The target was an O-acetyl-ADP-ribose deacetylase from the Klebsiella/Raoultella group, and the sequence used may cover only one domain of the enzyme. The site lay toward its C-terminal end, where a β-strand runs alongside helices and short loops. The binder was a nanobody, numbered here sequentially along its chain, as is the target, with no antibody scheme applied. All structures and effects came from comparing computed models, and none was measured.

Target sequence: MGRSGTAAIARRLKLLADAYKNSLQLAAANSYRSIAFPAISTGVYGYPKQAAAEIAVRTVNAFLTRYNPLERVCFVCFDAETAEIYHRLLQAQ

Starting nanobody: QVQLQESGGGLVQAGGSLRLSCAASGSSISDGLHTWYRQAPGKQREWVATMHNPRIILYASSVEGRFTLSRDNAKNTVYLQMNSLKPEDTAVYYCNLEDEEGEYWGQGTQVTVSS

Structure prediction before any mutation:
């Protein structure tokens, strides 16, 4: 994969991180105590599965370190492979 | 020695609720990943939900919206609140803790949901 392929992936991953951040900010601004996200399937958005999960977990962790009314963020996993990826990422924390 | 003890299982009618408890000794529940699995007769063990900290929870899609993971640090206990139970939720439910030193399992608690 050349530099242009890497740059395209990086831009898509930033868009993903922004989408999580915006959703979290909206939930907090409306005083929701919890929010749930589907665990991203790469086939739908073209993101690499591992990198997308890393972005999701990292973005949520960063948001939750700040003061806000959100108490809980849930990820809903539709298959065992996705659940295993997220499980390993949380274990590494 | 880390030990996990499940409780709260039983027989319940469809649409009903149960709360499972997993009490830990020998380790803090805040030090690792806490997972519930279930196994119905003749089926493979199925992942249900995982919590590392109370602020980030993973749920299987089959239980999302009906099951809620939580914990009580003072009691060193993790809970699985199960609402809107269906016959297909019938299984032995196992509590699991995974930390840097190892992986630990409870003995299981039977949940039976009648139609």
């Amino acid at each position: 994969m050349g530099r242009s392929g890497t740059a395209a992936i990086a831009r898509r991953l930033k868009l993903l991180a922004d989408a999580y951040k915006n959703s979290l900010q909206l939930a907090a601004a409306n005083s929701y105590r919890s929010i749930a996200f589907p665990a991203i399937s790469t086939g739908v958005y073209g993101y690499p599965k591992q990198a997308a999960a890393e972005i999701a977990v990292r973005t949520v962790n960063a948001f939750l370190t700040r003061y806000n009314p959100l108490e809980r963020v849930c990820f809903v996993c539709f298959d065992a492979e996705t659940a295993e990826i997220y499980h390993r990422l949380l274990q590494a924390q | 020695q880390v030990q996990l003890q499940e409780s709260g299982g039983g027989l319940v009618q469809a649409g009903g609720s149960l709360r499972l408890s997993c009490a830990a000794s020998g380790s803090s529940i805040s030090d690792g990943l806490h997972t519930w699995y279930r196994q119905a007769p003749g089926k493979q063990r199925e992942w249900v939900a995982t919590m590392h900290n109370p602020r980030i929870i993973l749920y299987a899609s089959s239980v999302e919206g009906r099951f809620t993971l939580s914990r009580d640090n003072a009691k060193n206990t993790v809970y699985l609140q199960m609402n809107s139970l269906k016959p297909e939720d019938t299984a032995v439910y196992y509590c699991n803790l995974e930390d840097e030193e190892g992986e630990y399992w409870g003995q299981g608690t039977q949940v039976t949901v009648s139609s």

In the starting model, binder residues 55 to 61, running from CDR2 into the framework, paired backbone to backbone with the target strand at Val73, Phe75 and Cys77. The binder's Ile56 and Leu58 faced a hydrophobic patch around target Phe75 and Leu90. Next to this, binder Leu33, Thr50 and Glu98 met the helix that carries target His87 and Gln91. Each variant made one mutation in the baseline, meaning the best design up to that point, and was compared with it.

The first variant was Arg55Phe, in CDR2, and our model estimated that it diminished binding. The arginine had hydrogen-bonded to the backbone of target Leu64 and Leu70 while lying against Leu64 and Glu71. Phenylalanine kept only the main-chain pairing with target Val73. Backbone carbonyls where a helix gives way to a loop are good partners for a guanidinium group, and a phenyl ring has no donor to offer them, which probably accounted for the loss. Arg55 stayed.

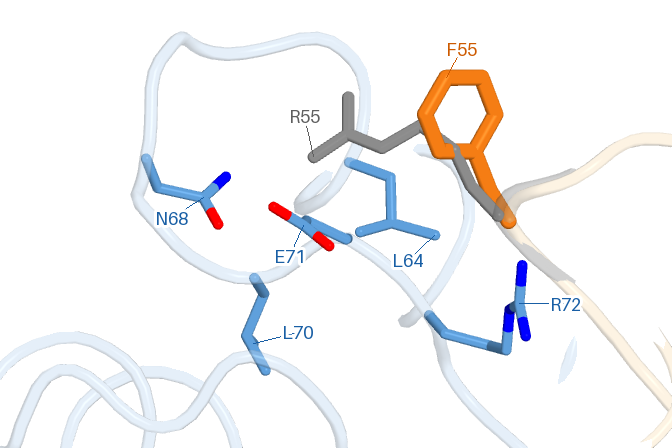
Arg55Phe near target Leu64, Asn68, Leu70, Glu71 and Arg72, with the old side chain in gray, the new one in orange and the target's residues in blue. Only one of the repeated predictions is pictured each time, with dashes for its possible hydrogen bonds; the text counts only contacts that most of the models share.

With His34Met, in CDR1, the binder was predicted to grip the target about the same. Although this position followed directly on Leu33, which did reach the target helix, neither histidine nor methionine made a lasting contact there. The extra hydrophobicity apparently had nothing to act on, and His34 was retained.

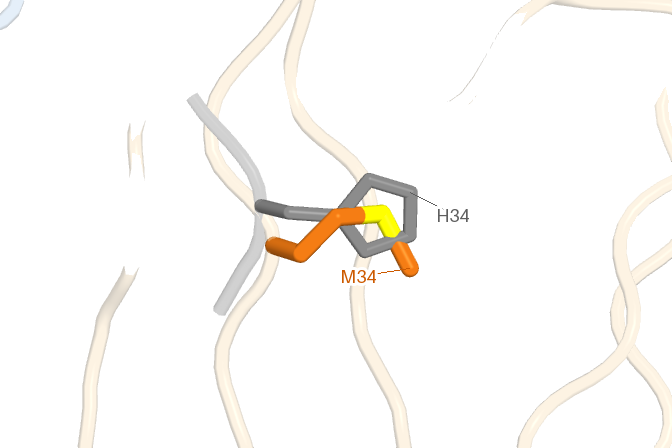
His34Met, with no target residue close enough to be drawn.

Computationally, the binder carrying Glu98Tyr, in CDR3, bound unfavorably compared with the baseline. The glutamate had formed hydrogen bonds with target His87 and Gln91 and a salt bridge with Arg88. Tyrosine merely rested against Gln91. This face of the helix is polar and charged, and a neutral ring seemed a poor substitute for a side chain able to pair with those groups. The mutation was dropped.

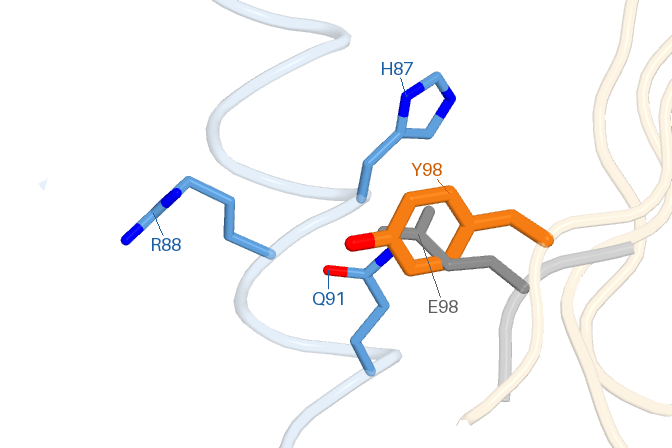
Glu98Tyr beside target His87, Arg88 and Gln91.

Judged against the baseline, Ile57Phe, in CDR2, conferred improved binding in the model. Isoleucine had paired through its backbone with target Val73 and Phe75 and laid its side chain against Arg72. Phenylalanine preserved all of this and also reached Cys74. Side chains alternate along a strand, so Arg72 and Cys74 share a face, and a broad, flat ring was plausibly better at covering both.

Elsewhere, binder Tyr59 gained a hydrogen bond to target Arg72, while binder His52 gained one to the backbone of Leu90 and came to touch Gln93. Some of the benefit may therefore have come from the neighbors settling differently. This variant became the baseline.

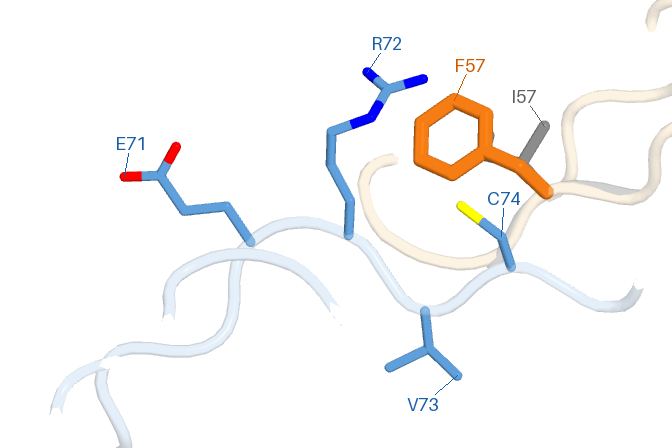
Ile57Phe alongside target Glu71, Arg72, Val73 and Cys74.

For Thr50Phe, in CDR2, the predicted outlook for binding was strongly negative. In this baseline the threonine only grazed target His87, so there might have seemed to be room for something larger. The phenylalanine did contact His87 and Leu90, but binder Leu33 lost its hold on those same residues, and His52 parted from target Gln93. I read this as crowding, with the ring taking over a surface that a neighbor was already covering. Thr50 was kept.

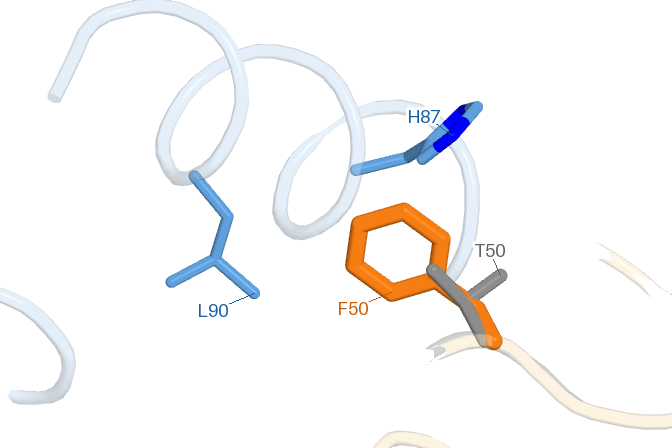
Thr50Phe next to target His87 and Leu90.

Our model estimated that Phe57Leu weakened binding. Leucine still touched target Arg72 and Cys74 and kept the backbone pairing, so the partners at this position did not explain the result. The visible change was at binder His52, which lost both its hydrogen bond to the Leu90 backbone and its contact with Gln93. A smaller, branched side chain may have covered the strand less fully and let the binder shift. Phe57 remained.

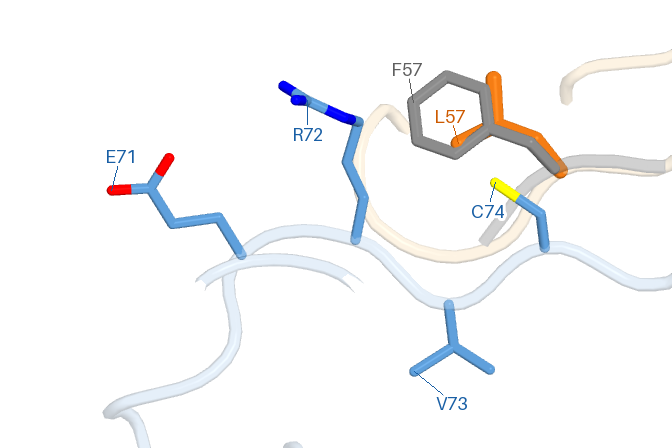
Phe57Leu with target Glu71, Arg72, Val73 and Cys74.

With Tyr59Gln, at the far end of CDR2, the binder was expected to grip the target less well. Tyrosine had lain against target Cys74 and hydrogen-bonded to Arg72. Glutamine held on to Cys74 and to the main-chain bonds with Phe75 and Cys77, but the bond to Arg72 disappeared, as did the contacts of binder His52 with target Leu90 and Gln93. Polarity alone was evidently insufficient, perhaps because it took the length and rigidity of the ring to present a polar group to the arginine. The baseline kept Tyr59.

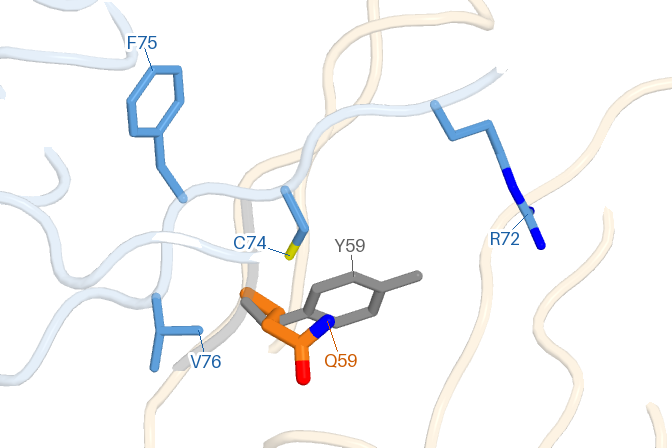
Tyr59Gln by target Arg72, Cys74, Phe75 and Val76.

Computationally, the binder carrying Glu98Arg, a charge reversal in CDR3, bound favorably compared with the baseline. By this stage the glutamate still hydrogen-bonded to target His87 and Gln91, but no longer showed its original salt bridge to Arg88. Arginine gave up those hydrogen bonds, lay against Gln91 and formed a salt bridge with target Glu84. The helix offers charges of both signs, and the longer side chain could reach the acidic one.

Around it, binder Thr50 recovered its hydrogen bond to target His87, and both Thr50 and Trp47 settled against that histidine. Contacts between His52 and target Gln93, and between Leu58 and target Leu90, were lost. The new ion pair and the closer fit around His87 presumably outweighed those losses. The baseline now carried both Phe57 and Arg98.

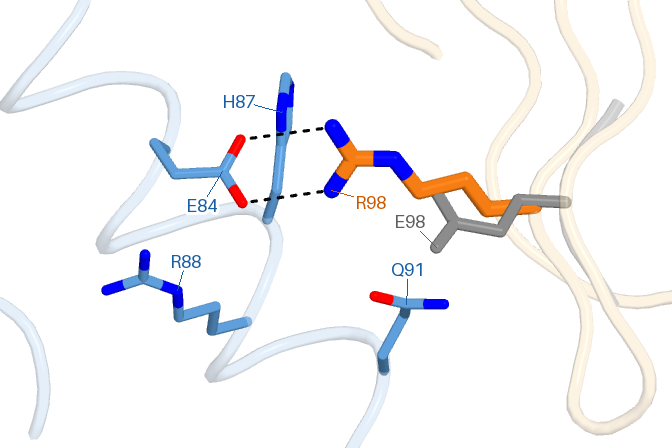
Glu98Arg among target Glu84, His87, Arg88 and Gln91.

Judged against this baseline, Glu100Pro, further along CDR3, conferred no change in predicted binding. Neither residue engaged the target consistently. Proline removes a charge and restricts the backbone, but the interface seemed indifferent to both at this point in the loop. It was not carried forward.

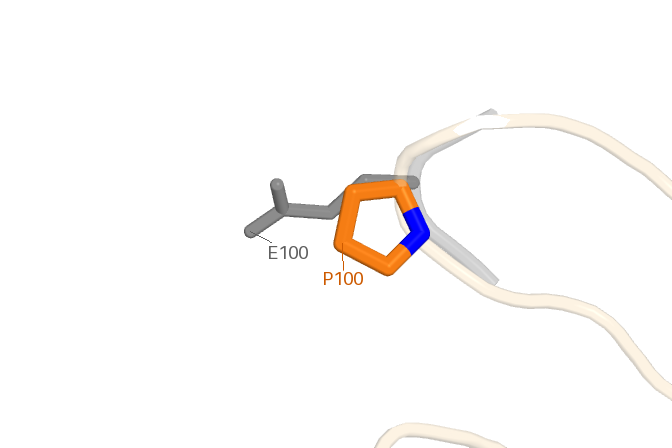
Glu100Pro, with no target residue near enough to show.

For the adjacent Glu101Lys, the computed outlook was neutral. This was another acid-to-base swap in CDR3, yet here neither side chain had a regular partner on the target. The contrast with position 98 suggested that the earlier gain came from placing a charge in a particular spot, and that simply making the loop more positive did little. Glu101 stayed.

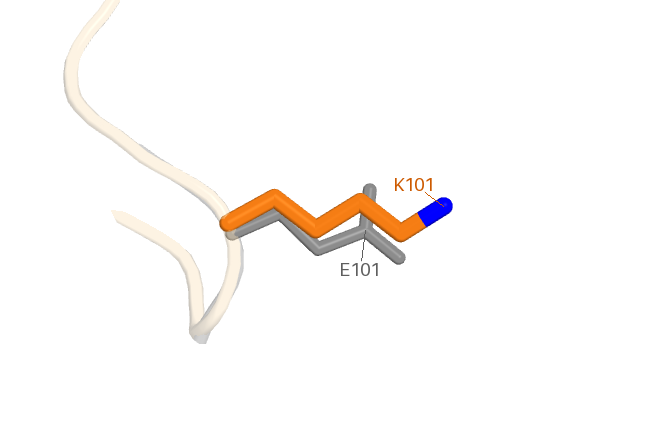
Glu101Lys, without any target residue in drawing range.

Our model estimated that Ser28Gly, in CDR1, did not change binding. The serine had made no persistent contact with the target, and the glycine made none either. Any added freedom in the loop had no evident consequence, so the serine was left in place.

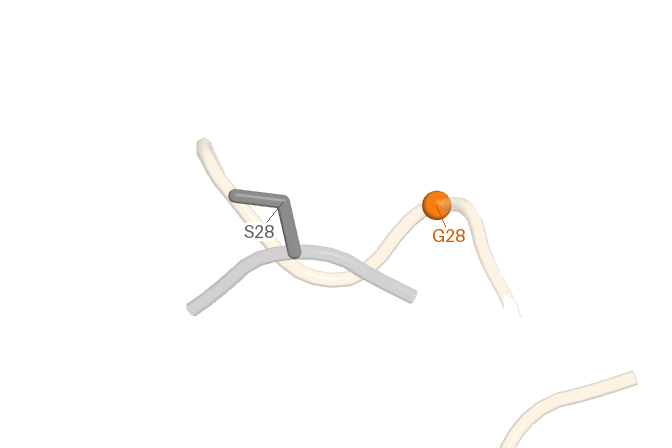
Ser28Gly, with the old binder superposed on the new pose and no target residue close enough to appear.

With His34Glu, the binder was again predicted to hold the target about as well as the baseline did. Glutamate, like histidine, stayed out of steady contact. This CDR1 position had now accepted a hydrophobic residue and an acidic one, as one would expect of a side chain outside the interface. The baseline was unchanged.

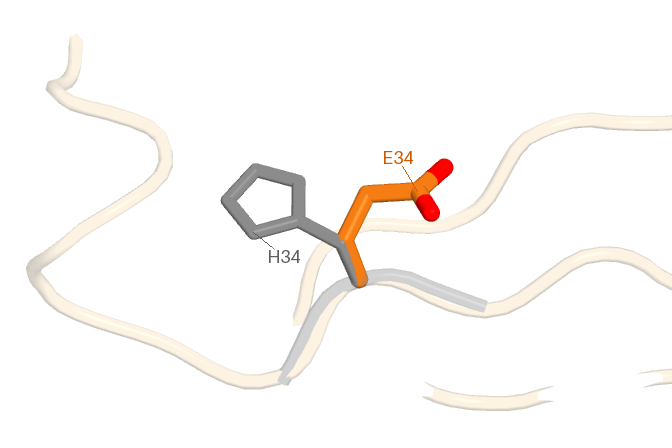
His34Glu, shown with no target residue because none lies close enough.

Computationally, the binder carrying Phe57Met bound less favorably than the baseline. Methionine reached target Arg72 and Cys74 and preserved the strand pairing, but binder Tyr59 lost its hydrogen bond to Arg72. That bond had first appeared together with Phe57. One possibility is that the rigid ring helped to position the arginine for the tyrosine, which a flexible chain did less well. Methionine was not adopted.

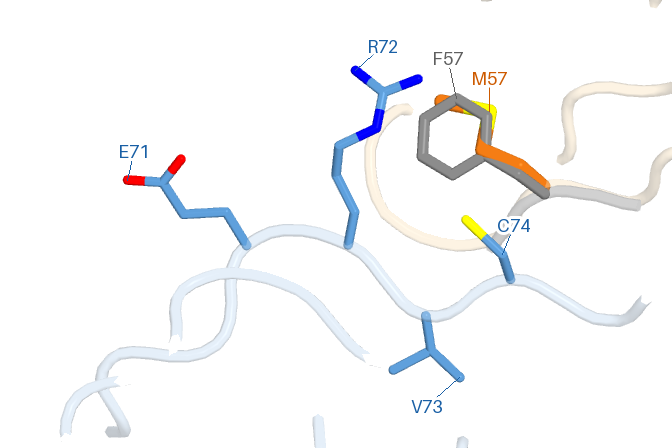
Phe57Met facing target Glu71, Arg72, Val73 and Cys74.

Judged against the baseline, Phe57Thr conferred diminished binding in the prediction. Threonine favors β-strands, and the backbone bonds to target Val73 and Phe75 survived, but its short side chain reached neither Arg72 nor Cys74. Binder Leu33 also lost touch with target Leu90, and Leu58 with target Phe75. Strand pairing alone appeared unable to make up for the missing side-chain coverage, and Phe57 was retained.

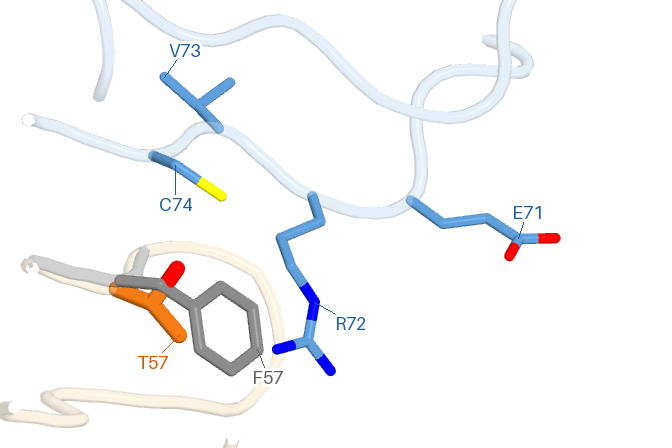
Phe57Thr opposite target Glu71, Arg72, Val73 and Cys74.

The modelled outlook for Tyr59Ala was negative. Alanine maintained the main-chain bonds to target Phe75 and Cys77, while giving up both the contact with Cys74 and the hydrogen bond to Arg72. Binder Leu58 picked up target His87, and His52 lost Leu90. Glutamine and alanine had both forfeited the link to Arg72, which pointed to that bond, probably along with the ring's packing, as the tyrosine's contribution. Tyr59 stayed.

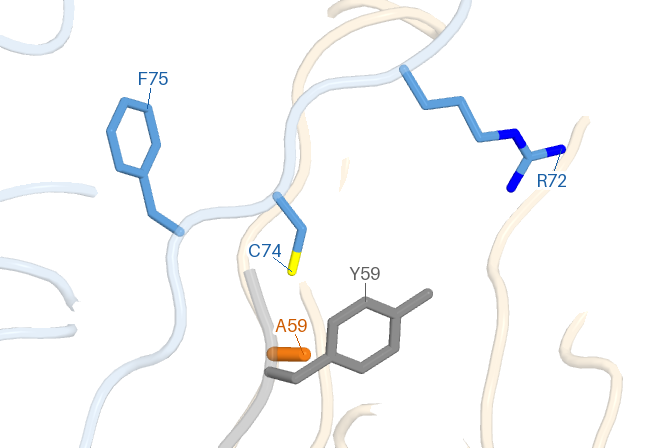
Tyr59Ala near target Arg72, Cys74 and Phe75.

Our model estimated that Leu58Phe, in CDR2, reduced binding. Leucine had sat against target Phe75 and Tyr86, on the opposite face of the strand from Arg72 and Cys74. Phenylalanine kept these partners and added Leu90, but binder Ile56 lost its own contact with Leu90. The patch is hydrophobic, so the likelier trouble was size or shape, with the ring gaining ground at a neighbor's expense. Leu58 was kept.

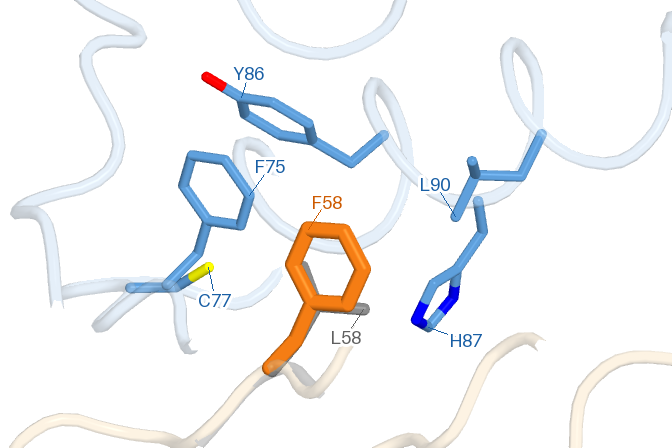
Leu58Phe amid target Phe75, Cys77, Tyr86, His87 and Leu90.

With Phe57Leu, tried this time alongside Arg98, the binder was predicted to grip the target worse. Once more leucine had the same immediate partners as phenylalanine, target Arg72 and Cys74, and the same backbone bonds. The changes elsewhere differed from before: binder Leu33 lost target Leu90, and Leu58 exchanged target Phe75 for Leu90. Since the penalty recurred with different rearrangements, I would put more weight on the missing ring than on any particular distant contact. The baseline stood.

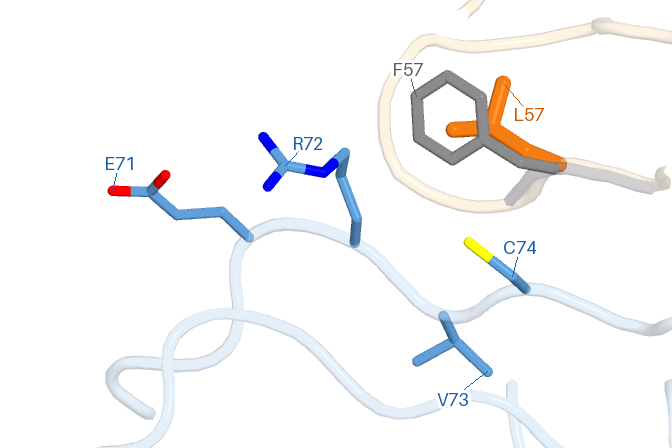
Phe57Leu beside target Glu71, Arg72, Val73 and Cys74.

Computationally, the binder carrying Thr50Tyr bound unfavorably relative to the baseline. Threonine had been nestled against target His87 and hydrogen-bonded to it. Tyrosine spread over His87, Leu90 and Gln91 without keeping that bond. As with phenylalanine here, binder Leu33 lost His87 and Leu90, and this time Trp47 lost His87 too. Binder Leu58 gained contacts with target Cys77 and His87, and Ser61 gained a hydrogen bond to the Cys77 backbone, but these did not compensate. Both aromatic residues thus seemed too bulky for the position, and Thr50 remained.

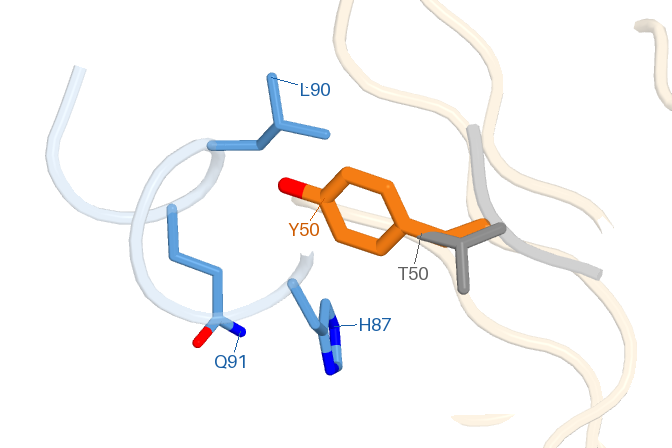
Thr50Tyr against target His87, Leu90 and Gln91.

The best design overall carried Ile57Phe and Glu98Arg. It was predicted to bind better than the starting nanobody, and its interface was modelled with confidence.

Final nanobody: QVQLQESGGGLVQAGGSLRLSCAASGSSISDGLHTWYRQAPGKQREWVATMHNPRIFLYASSVEGRFTLSRDNAKNTVYLQMNSLKPEDTAVYYCNLRDEEGEYWGQGTQVTVSS

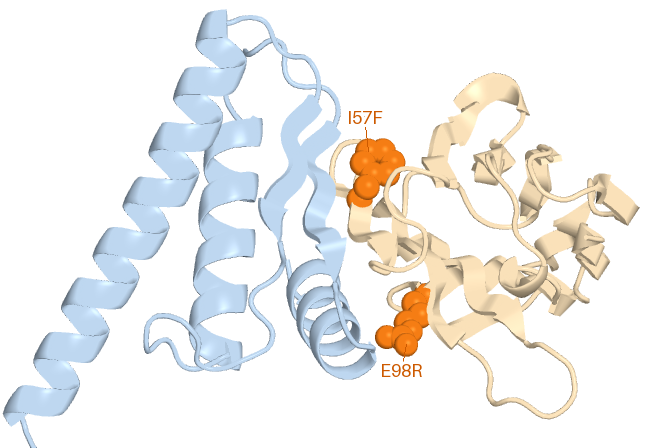
The whole final complex, with the target in pale blue, the binder in pale orange and the side chains that differ from the start as orange spheres.

Taken together, the predictions favored a binder that paired its backbone with the target strand from Val73 to Cys77 and fitted the right side chains around that pairing. On the face bearing target Arg72 and Cys74, they favored aromatic residues: phenylalanine at binder position 57, and tyrosine at 59 with its hydrogen bond to the arginine. On the hydrophobic face, leucine was preferred to phenylalanine at 58, next to Ile56, which was never varied. Arginine at 55 supplied donors for the target backbone at Leu64 and Leu70. Against the helix, the models favored a small polar residue at 50, leaving room for Leu33 and Trp47 around target His87, and a charged one at 98, with arginine reaching Glu84 the best of those tried.

The changes to avoid were aromatic rings at binder positions 50, 55, 58 and 98, and the loss of the rings at 57 and 59. Touching more of the target brought no predicted benefit when it displaced a neighbor, and the mutations at 28, 34, 100 and 101, away from the interface, left computed binding about where it was.